The starting design is a nanobody modelled against the protein component of a bacterial ribonuclease P.

Target: MKLSKSSLWNHSLRGWAYFNPRKTRRKTIKLKSNVDFSFLKLETRIPKIGIVLTKKCGNAVVRNRIKRQVRASFLKNVNRLTAGARILRFHRNPEELLPEVLKSAWRQWDAK

Starting nanobody: QVQLQESGGGSVQAGGSLTLSCAASGYDDIIYAMGWFRQAPGKENEGVAAISTDDGSTTYADSVKGRFTISRDNAKDTVYLRMNSLKPEDTAIYYCASAAAVIDDGPLFEYWGQGTQVTVSS

This is the structural model for those sequences.
């Protein structure tokens, strides 16, 4: 799925709501495979997950596969998560470690 | 770290035109969208225009449709805002911004430039 094509441009300008970069992230913890898990100050009514990929994650095919796997795992776990926005940032392709990284992220979703 | 540098701001009379530029550098992250926001004195920030870095799709605030055009030079990582038929109510600080994260609600614009002043006088 191409996030930039359909999902971005189906949203209203309200999807641009977060204009204060100095205050967007409350904290970041490090997960395996050099993945950063960030807690946003953004208040939400439901759990929300974002993904950031670096150029070292691979080409577009590889990056889209990572995004799809993160979203699928998130949806399977979302009923056990509290409201709030989090971001996973991948410094490289986690490859076979991705399931372990995601399990750790959901387990740590409510870390102080 | 991503750095964004705006240029092209200035003073112009109503009905005039300006083109803003934003040069982006320092990327490790894949950028999914770039855009322009503005803030008038005493007002909240508002989105003006955005462009997808994947397919070039654009969106505009209703208040600027037909007057403003966002475009991007893929080779130089530069985004432009051509502003025609300027009105005094377009007076604001204009910020270039980029989004590396997409949350279900759309792009999260976390990287911001310093802003450039646009002043439109009667």
């Amino acid at each position: 799925m191409k996030l930039s094509k359909s999902s971005l441009w189906n949203h209203s300008l309200r999807g641009w709501a977060y204009f204060n970069p100095r205050k967007t992230r409350r904290k970041t913890i490090k997960l395996k495979s050099n993945v950063d898990f960030s807690f946003l100050k953004l208040e939400t009514r439901i759990p929300k997950i974002g993904i950031v990929l670096t150029k070292k994650c691979g080409n577009a095919v590889v990056r889209n596969r990572i995004k799809r796997q993160v979203r699928a795992s998130f949806l399977k776990n979302v009923n056990r998560l509290t409201a709030g926005a989090r971001i996973l940032r991948f410094h490289r392709n986690p490859e076979e470690l991705l399931p372990e990284v995601l399990k750790s992220a959901w387990r740590q979703w409510d870390a102080k | 770290q991503v750095q964004l540098q705006e240029s092209g701001g200035g003073s112009v009379q109503a009905g005039g035109s300006l083109t803003l530029s934003c040069a982006a550098s320092g990327y490790d992250d894949i950028i999914y969208a770039m855009g322009w926001f503005r803030q008038a004195p005493g007002k909240e920030n508002e989105g003006v225009a955005a462009i997808s870095t994947d397919d070039g799709s654009t969106t505009y605030a209703d208040s600027v449709k037909g007057r403003f055009t966002i475009s991007r030079d893929n080779a130089k990582d530069t985004v432009y805002l051509r502003m025609n038929s300027l009105k005094p109510e377009d007076t604001a600080i204009y910020y270039c911004a980029s989004a590396a994260a997409v949350i279900d609600d759309g792009p999260l614009f976390e990287y911001w430039g310093q802003g450039t002043q646009v002043t439109v006088s009667s």

All structures and outcomes described here come from computation, and none has been measured. Residues are numbered sequentially along each chain, without an antibody numbering scheme.

The binder's CDR1 runs along target residues Val52 to Lys55, with backbone hydrogen bonds from Asp28 to Lys55 and from Ile30 to Leu53, and a salt bridge from Asp29 to target Arg89. In CDR2, Ala50 and Thr59 rest against target Trp9. CDR3 pairs Asp105 with target Lys48 and Glu110 with target Arg25, while framework Trp112 lies against target Phe19. Each mutant is compared with the template, the best design up to that point, and substitutions always refer to the binder.

A100R+D105E+E110D leaves predicted affinity essentially unchanged. In CDR3, Arg100 gives up alanine's contact with target Val52 and sits near the like-charged Arg25, while Glu105 loses the salt bridge to target Lys48. Asp110 still pairs with Arg25 but drops the hydrogen bond to target Thr24. These apparent losses do not account for the neutral result.

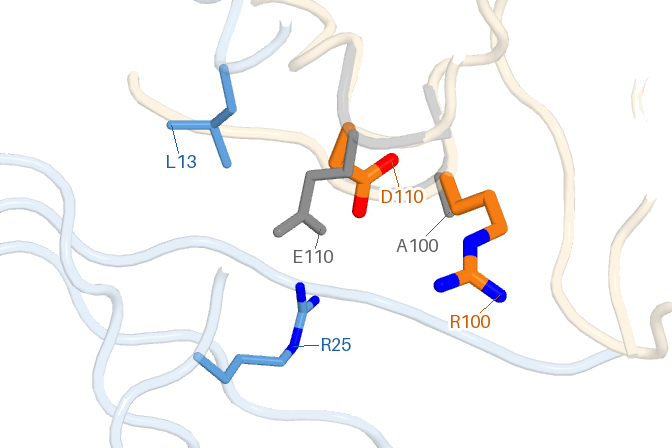
E110D and A100R near target Leu13 and Arg25, with the old binder laid onto the new pose, old side chains in gray, new ones in orange and target residues in blue. Each close-up shows one of several predicted models, with close polar atoms joined by dashes; the discussion ignores those that don't recur across predictions.

Y32D+D54T+S57I performs on a par with the template in silico. In CDR1, Asp32 turns tyrosine's glancing contact with target Lys67 into a salt bridge. In CDR2, position 54 stays off the target and Ile57 only brushes target Leu3. The new charge pair brings no net gain in this combination.

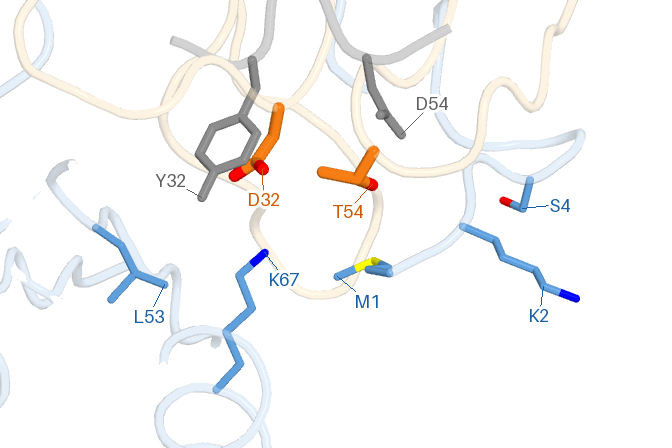
Y32D and D54T with target Met1, Lys2, Ser4, Leu53 and Lys67.

With D29E+D55E, predicted affinity holds steady. Glu29 keeps the contact with target Val52 and the salt bridge to Arg89, and its longer chain also lies along that arginine. Binder Ile30 loses its packing against target Leu53, and CDR2 position 55 makes no lasting contact with either acid. Preserving both charges may be why little changes.

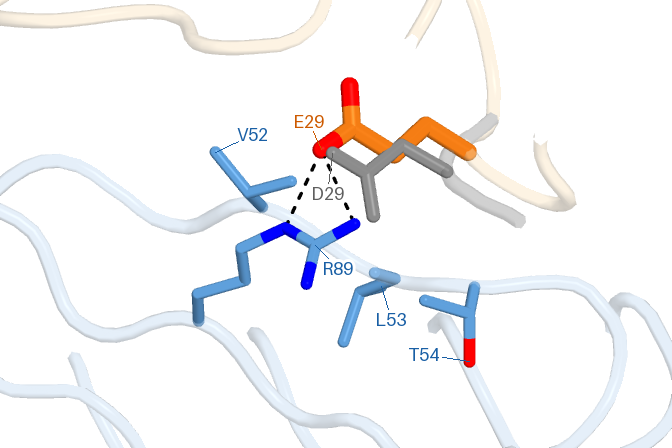
D29E with target Val52, Leu53, Thr54 and Arg89.

Predicted affinity falls with I30L+I51L+D54T. Leu30 reproduces isoleucine's contacts with target Leu53, Thr54, Lys55 and Arg63. In CDR2, Leu51 grazes target Leu3 and Thr54 hydrogen-bonds to the backbone of target Met1, while binder Asp104 gains a salt bridge to Lys48. The contacts offer no explanation for the decline.

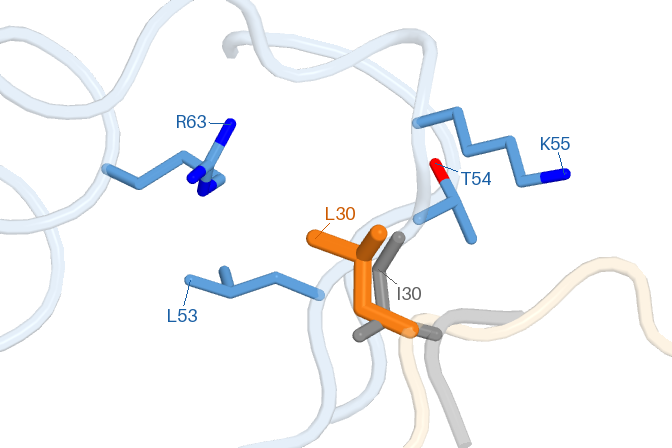
I30L with target Leu53, Thr54, Lys55 and Arg63.

D55Q+T59W+I103E underperforms by a wide margin in silico. The mutant cannot be placed reliably on the target, so its contacts are unknown. In the template, Thr59 meets target Trp9 and CDR3 Ile103 meets target Lys48. A bulky indole or a new charge could disrupt these sites, but neither can be separated from the loss of the acid at 55.

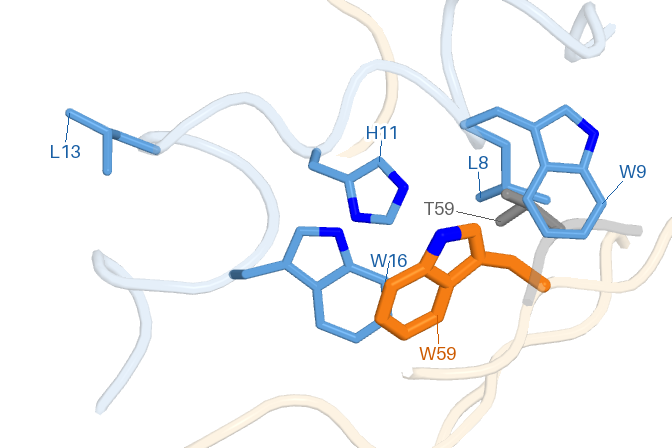
T59W with target Leu8, Trp9, His11, Leu13 and Trp16.

Predicted affinity rises with D29E+A100S+G106T, and this mutant becomes the template. Glu29 again lies along target Arg89, and salt bridges appear from binder Asp28 to Arg89 and from binder Asp104 to Lys48. In CDR3, Ser100 touches target Val52 more lightly than alanine did, and Thr106 skims Ser7 and Asn10 where glycine skimmed His11. CDR2 now lies along the target's N-terminal residues. Since D29E appeared earlier without benefit, the CDR3 substitutions or the combination may be responsible.

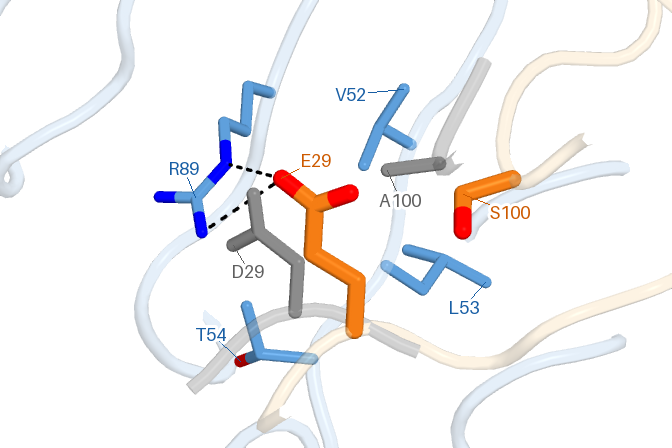
D29E and A100S with target Val52, Leu53, Thr54 and Arg89.

For D54Y+T59V+L108K, predicted affinity is far lower. The binder docks differently. Asp54 had hydrogen-bonded to the backbone of target Met1, whereas Tyr54 lies against Tyr18, Phe19 and Thr24. Thr59 had contacted target Leu3, Ser4 and Leu8 and bonded to the backbone of Ser4 and Lys5; Val59, which lacks a hydroxyl, moves to Trp9, Leu13 and Trp16. In CDR3, Lys108 comes near target Lys67, where leucine had brushed Leu40 and Ile87. Lost polar anchors and added positive charge could both contribute.

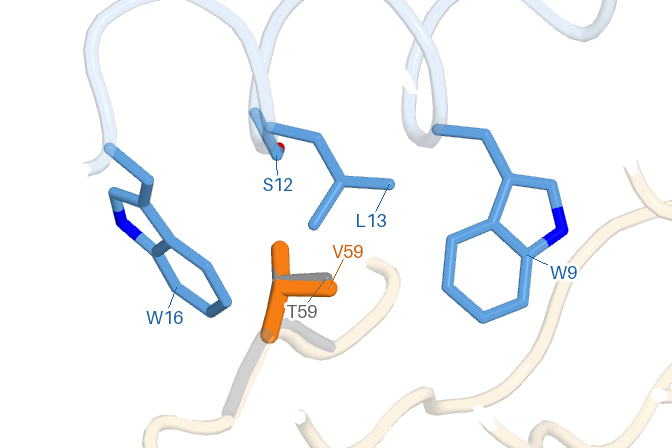
T59V with target Trp9, Ser12, Leu13 and Trp16, the old binder laid onto the new pose.

D55W+F109S sends predicted affinity down sharply. Trp55 loses aspartate's light contact with target Met1 and Lys2, and CDR3 Ser109 meets target Trp16, whereas phenylalanine had grazed Ser7. The binder is displaced, and its Ser52 and Asp54 no longer bond to the Met1 backbone. Phe109 may support the shape of CDR3, although its effect is not isolated.

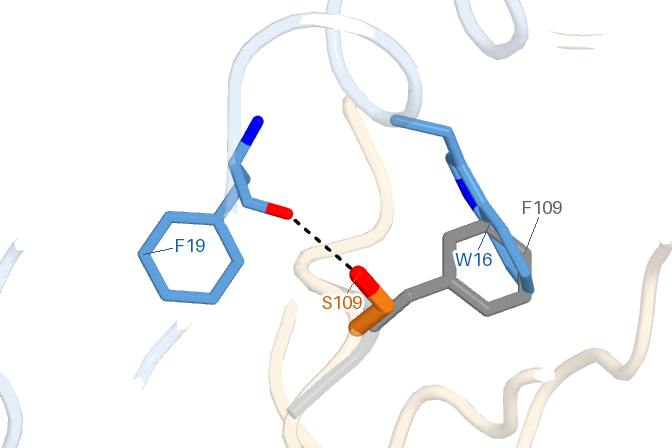
F109S with target Trp16 and Phe19, the old binder laid onto the new pose.

E29F+Y32F+P107H also underperforms heavily in silico. Phe29 cannot form the salt bridge to target Arg89, and Phe32 remains as peripheral as tyrosine. In CDR3, Pro107 had nestled against target Met1, Leu3 and Ser7; His107 instead contacts Leu13 and bonds to the Ala17 backbone as the binder moves. Removing the acid and the rigid proline are both plausible causes.

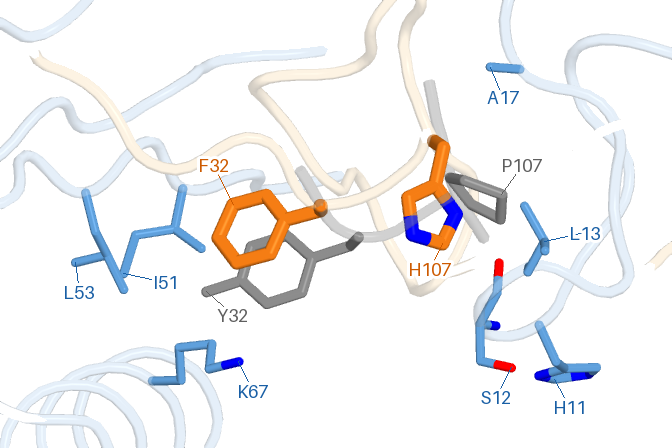
P107H and Y32F with target His11, Ser12, Leu13, Ala17, Ile51, Leu53 and Lys67.

With E29M+I30D+S52V, predicted affinity falls steeply. Met29 forfeits the Arg89 salt bridge. Asp30 retains only a faint contact with target Leu53, losing isoleucine's backbone hydrogen bond and broad packing, and CDR2 Val52 loses serine's hold on target Met1 and Leu3. The binder changes position, probably because CDR1 and CDR2 are loosened together.

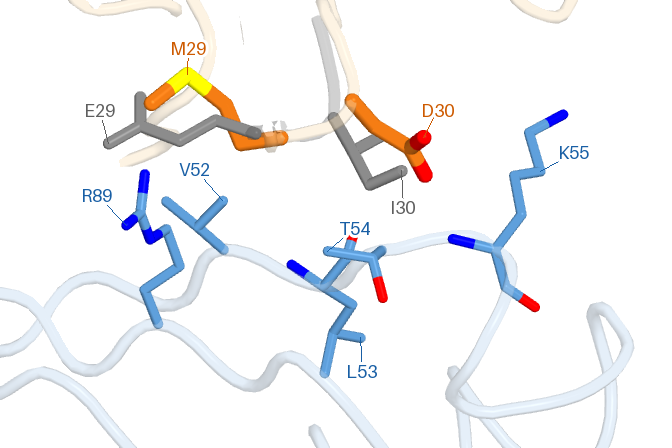
I30D and E29M with target Val52, Leu53, Thr54, Lys55 and Arg89, the old binder laid onto the new pose.

Predicted affinity is about level for E29D+F109Y. Asp29 still pairs with target Arg89, and Tyr109 brushes target His11 in place of Ser7. The binder moves somewhat, losing the Asp28 salt bridge and Ser52's contacts with target Met1 and Leu3. Keeping an acid at 29 and an aromatic ring at 109 may be enough to tolerate this.

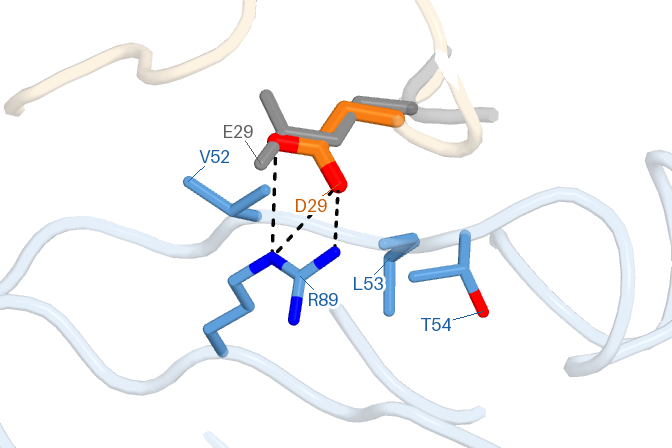
E29D with target Val52, Leu53, Thr54 and Arg89.

D28S+E29Y gives a much lower predicted affinity. Both CDR1 salt bridges to target Arg89 disappear, as does the backbone bond from position 28 to Lys55. Tyr29 lies against target Val52, Thr54 and His91, and binder Glu110 picks up Arg89 while losing its bond to Thr24. The new contacts appear to be a poor replacement for the CDR1 acids.

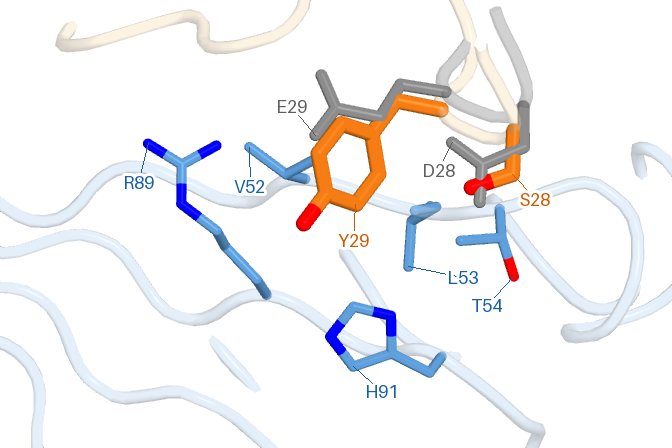
E29Y and D28S with target Val52, Leu53, Thr54, Arg89 and His91.

Y27W+A50P+D104S matches the template in silico. In CDR1, Trp27 makes a hydrogen bond involving the backbone with target Lys55, which tyrosine had rested against. Pro50 reaches target Trp16 as the binder resettles and loses the bonds from Ser52 and Asp54 to Met1. Ser104 gives up the salt bridge to target Lys48, which therefore seems dispensable in this setting.

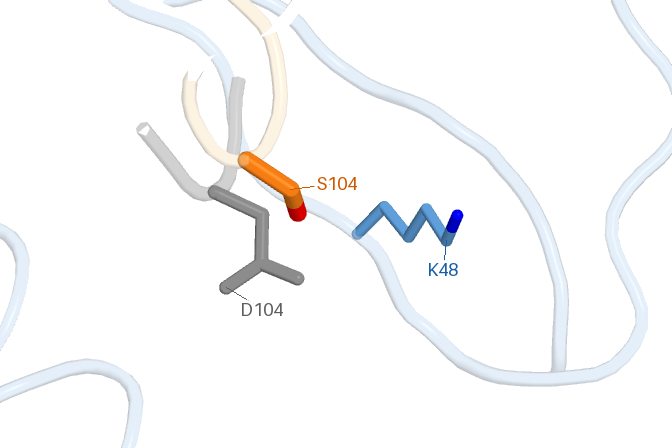
D104S with target Lys48.

Predicted affinity falls markedly with E29I+T59Q+D105V. Ile29 keeps the contact with target Val52 but none with Arg89. Gln59 stays against target Ser4 and Leu8 without threonine's hydrogen bonds to the backbone, and Val105 remains at the margin. The lost polar interactions at 29 and 59 are the likeliest causes.

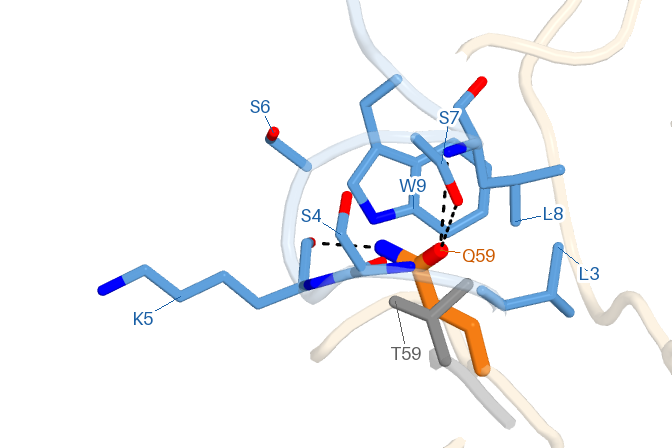
T59Q with target Leu3, Ser4, Lys5, Ser6, Ser7, Leu8 and Trp9.

E29D+T53A+D105G makes no appreciable difference to predicted affinity. Asp29 maintains the salt bridge to target Arg89, although binder Asp28 again loses its own. CDR2 position 53 stays clear of the target, and Gly105 merely grazes Met1. One acid paired with Arg89 appears sufficient.

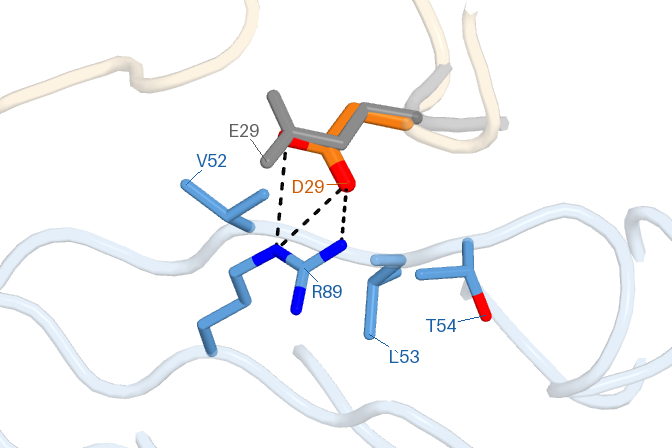
E29D with target Val52, Leu53, Thr54 and Arg89.

For D28S+S52T+S57I, predicted affinity is comparable to the template's. Ser28 loses the salt bridge but keeps the backbone bond to target Lys55. Thr52 and Ile57 lose their serines' hydrogen bonds to the backbone of target Met1 and Leu3, and the binder slides so that Thr59 meets Trp9. Because D28S is tolerated here, the large fall with D28S+E29Y probably depends on replacing Glu29.

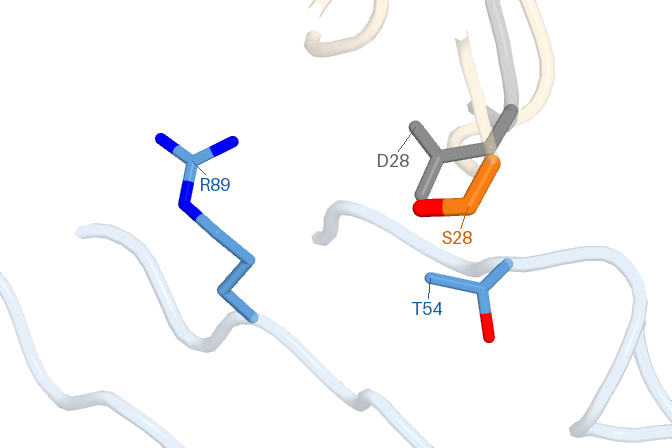
D28S with target Thr54 and Arg89.

Y32E outperforms the template in silico and replaces it. Tyr32 had only skirted target Met1, Leu53, Arg63 and Lys67, whereas Glu32 forms a salt bridge with Lys67, on a target helix. This lone substitution can take the credit. Asp32 made the same pairing without a net gain, so glutamate's extra reach may matter, or the other differences in that earlier mutant may have masked a benefit.

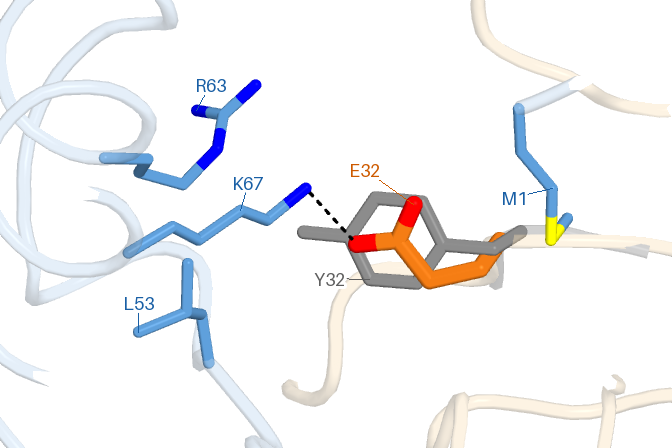
Y32E with target Met1, Leu53, Arg63 and Lys67.

Predicted affinity hardly moves with S57D. Asp57 hydrogen-bonds to the backbone of target Leu3 just as serine did, so the two seem interchangeable here. Added contacts from binder Ser52 and Asp54 to target Met1, and from framework Phe37 to His11, bring no evident benefit.

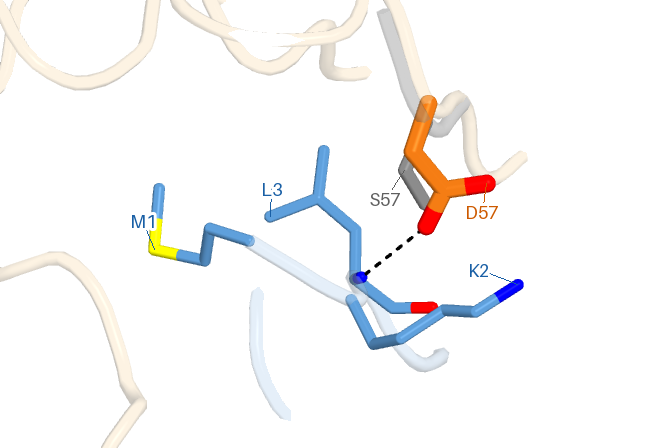
S57D with target Met1, Lys2 and Leu3.

With D55Y+V102Y, predicted affinity is higher, and the mutant becomes the template. In CDR3, Val102 had contacted target Met1, and the larger Tyr102 covers both Met1 and Leu3. Tyr55 only brushes Met1, while binder Ser100 settles against target Val52. Fuller burial of the hydrophobic N-terminal side chains is a plausible source of the gain, though the two substitutions are not tested separately.

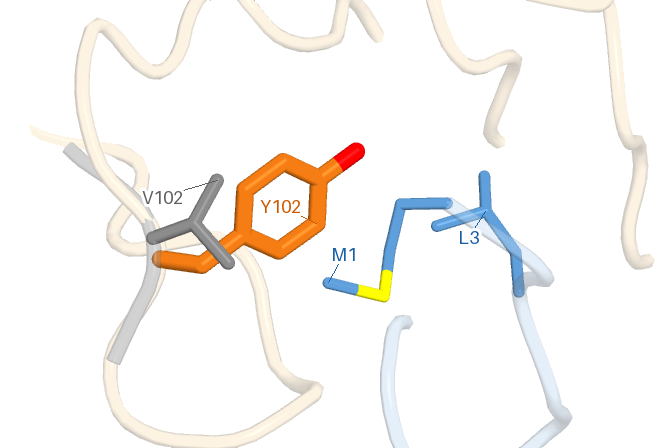
V102Y with target Met1 and Leu3.

This template is the best design overall, carrying D29E+Y32E+D55Y+A100S+V102Y+G106T. Its predicted affinity is far higher than that of the starting nanobody, and its interface is modelled with confidence.

Final nanobody: QVQLQESGGGSVQAGGSLTLSCAASGYDEIIEAMGWFRQAPGKENEGVAAISTDYGSTTYADSVKGRFTISRDNAKDTVYLRMNSLKPEDTAIYYCASASAYIDDTPLFEYWGQGTQVTVSS

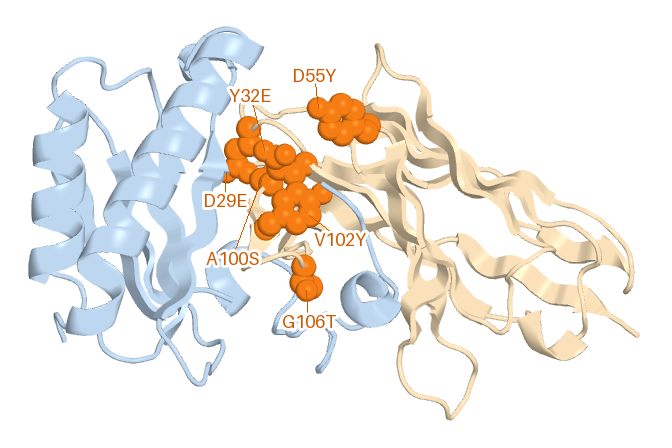
The whole final complex, with the target in pale blue, the binder in pale orange and the side chains that differ from the start as orange spheres.

For this target, the predictions favor an acidic CDR1 facing the basic residues. Position 29 should be Glu or Asp to pair with target Arg89, and Glu at 32 adds a salt bridge to Lys67. Binder Ile30 bonds to the backbone of the target strand at Leu53 and is best retained, since mutants containing either Leu or Asp there underperform in silico.

At the target's N-terminus, the predictions favor binder Thr59, small and polar, against the backbone of Ser4 and Lys5, with Tyr102 and Pro107 covering the hydrophobic side chain of Leu3. Binder Tyr55, Ser100 and Thr106 are worth keeping with the substitutions they accompanied, although their individual roles are unresolved. The modelled interface is completed by binder Ile103 and Leu108 against target Leu40, Glu110 paired with Arg25, and Trp112 against Leu13 and Phe19. Binder positions 28, 53, 57, 104 and 105 tolerate some variation.

The main things to avoid are an uncharged residue at 29 and replacement of Thr59. Every mutant with either change shows a large fall in predicted affinity, though always alongside other substitutions. On thinner evidence, the predictions also discourage replacing Pro107, placing lysine at 108 or removing the aromatic ring at 109.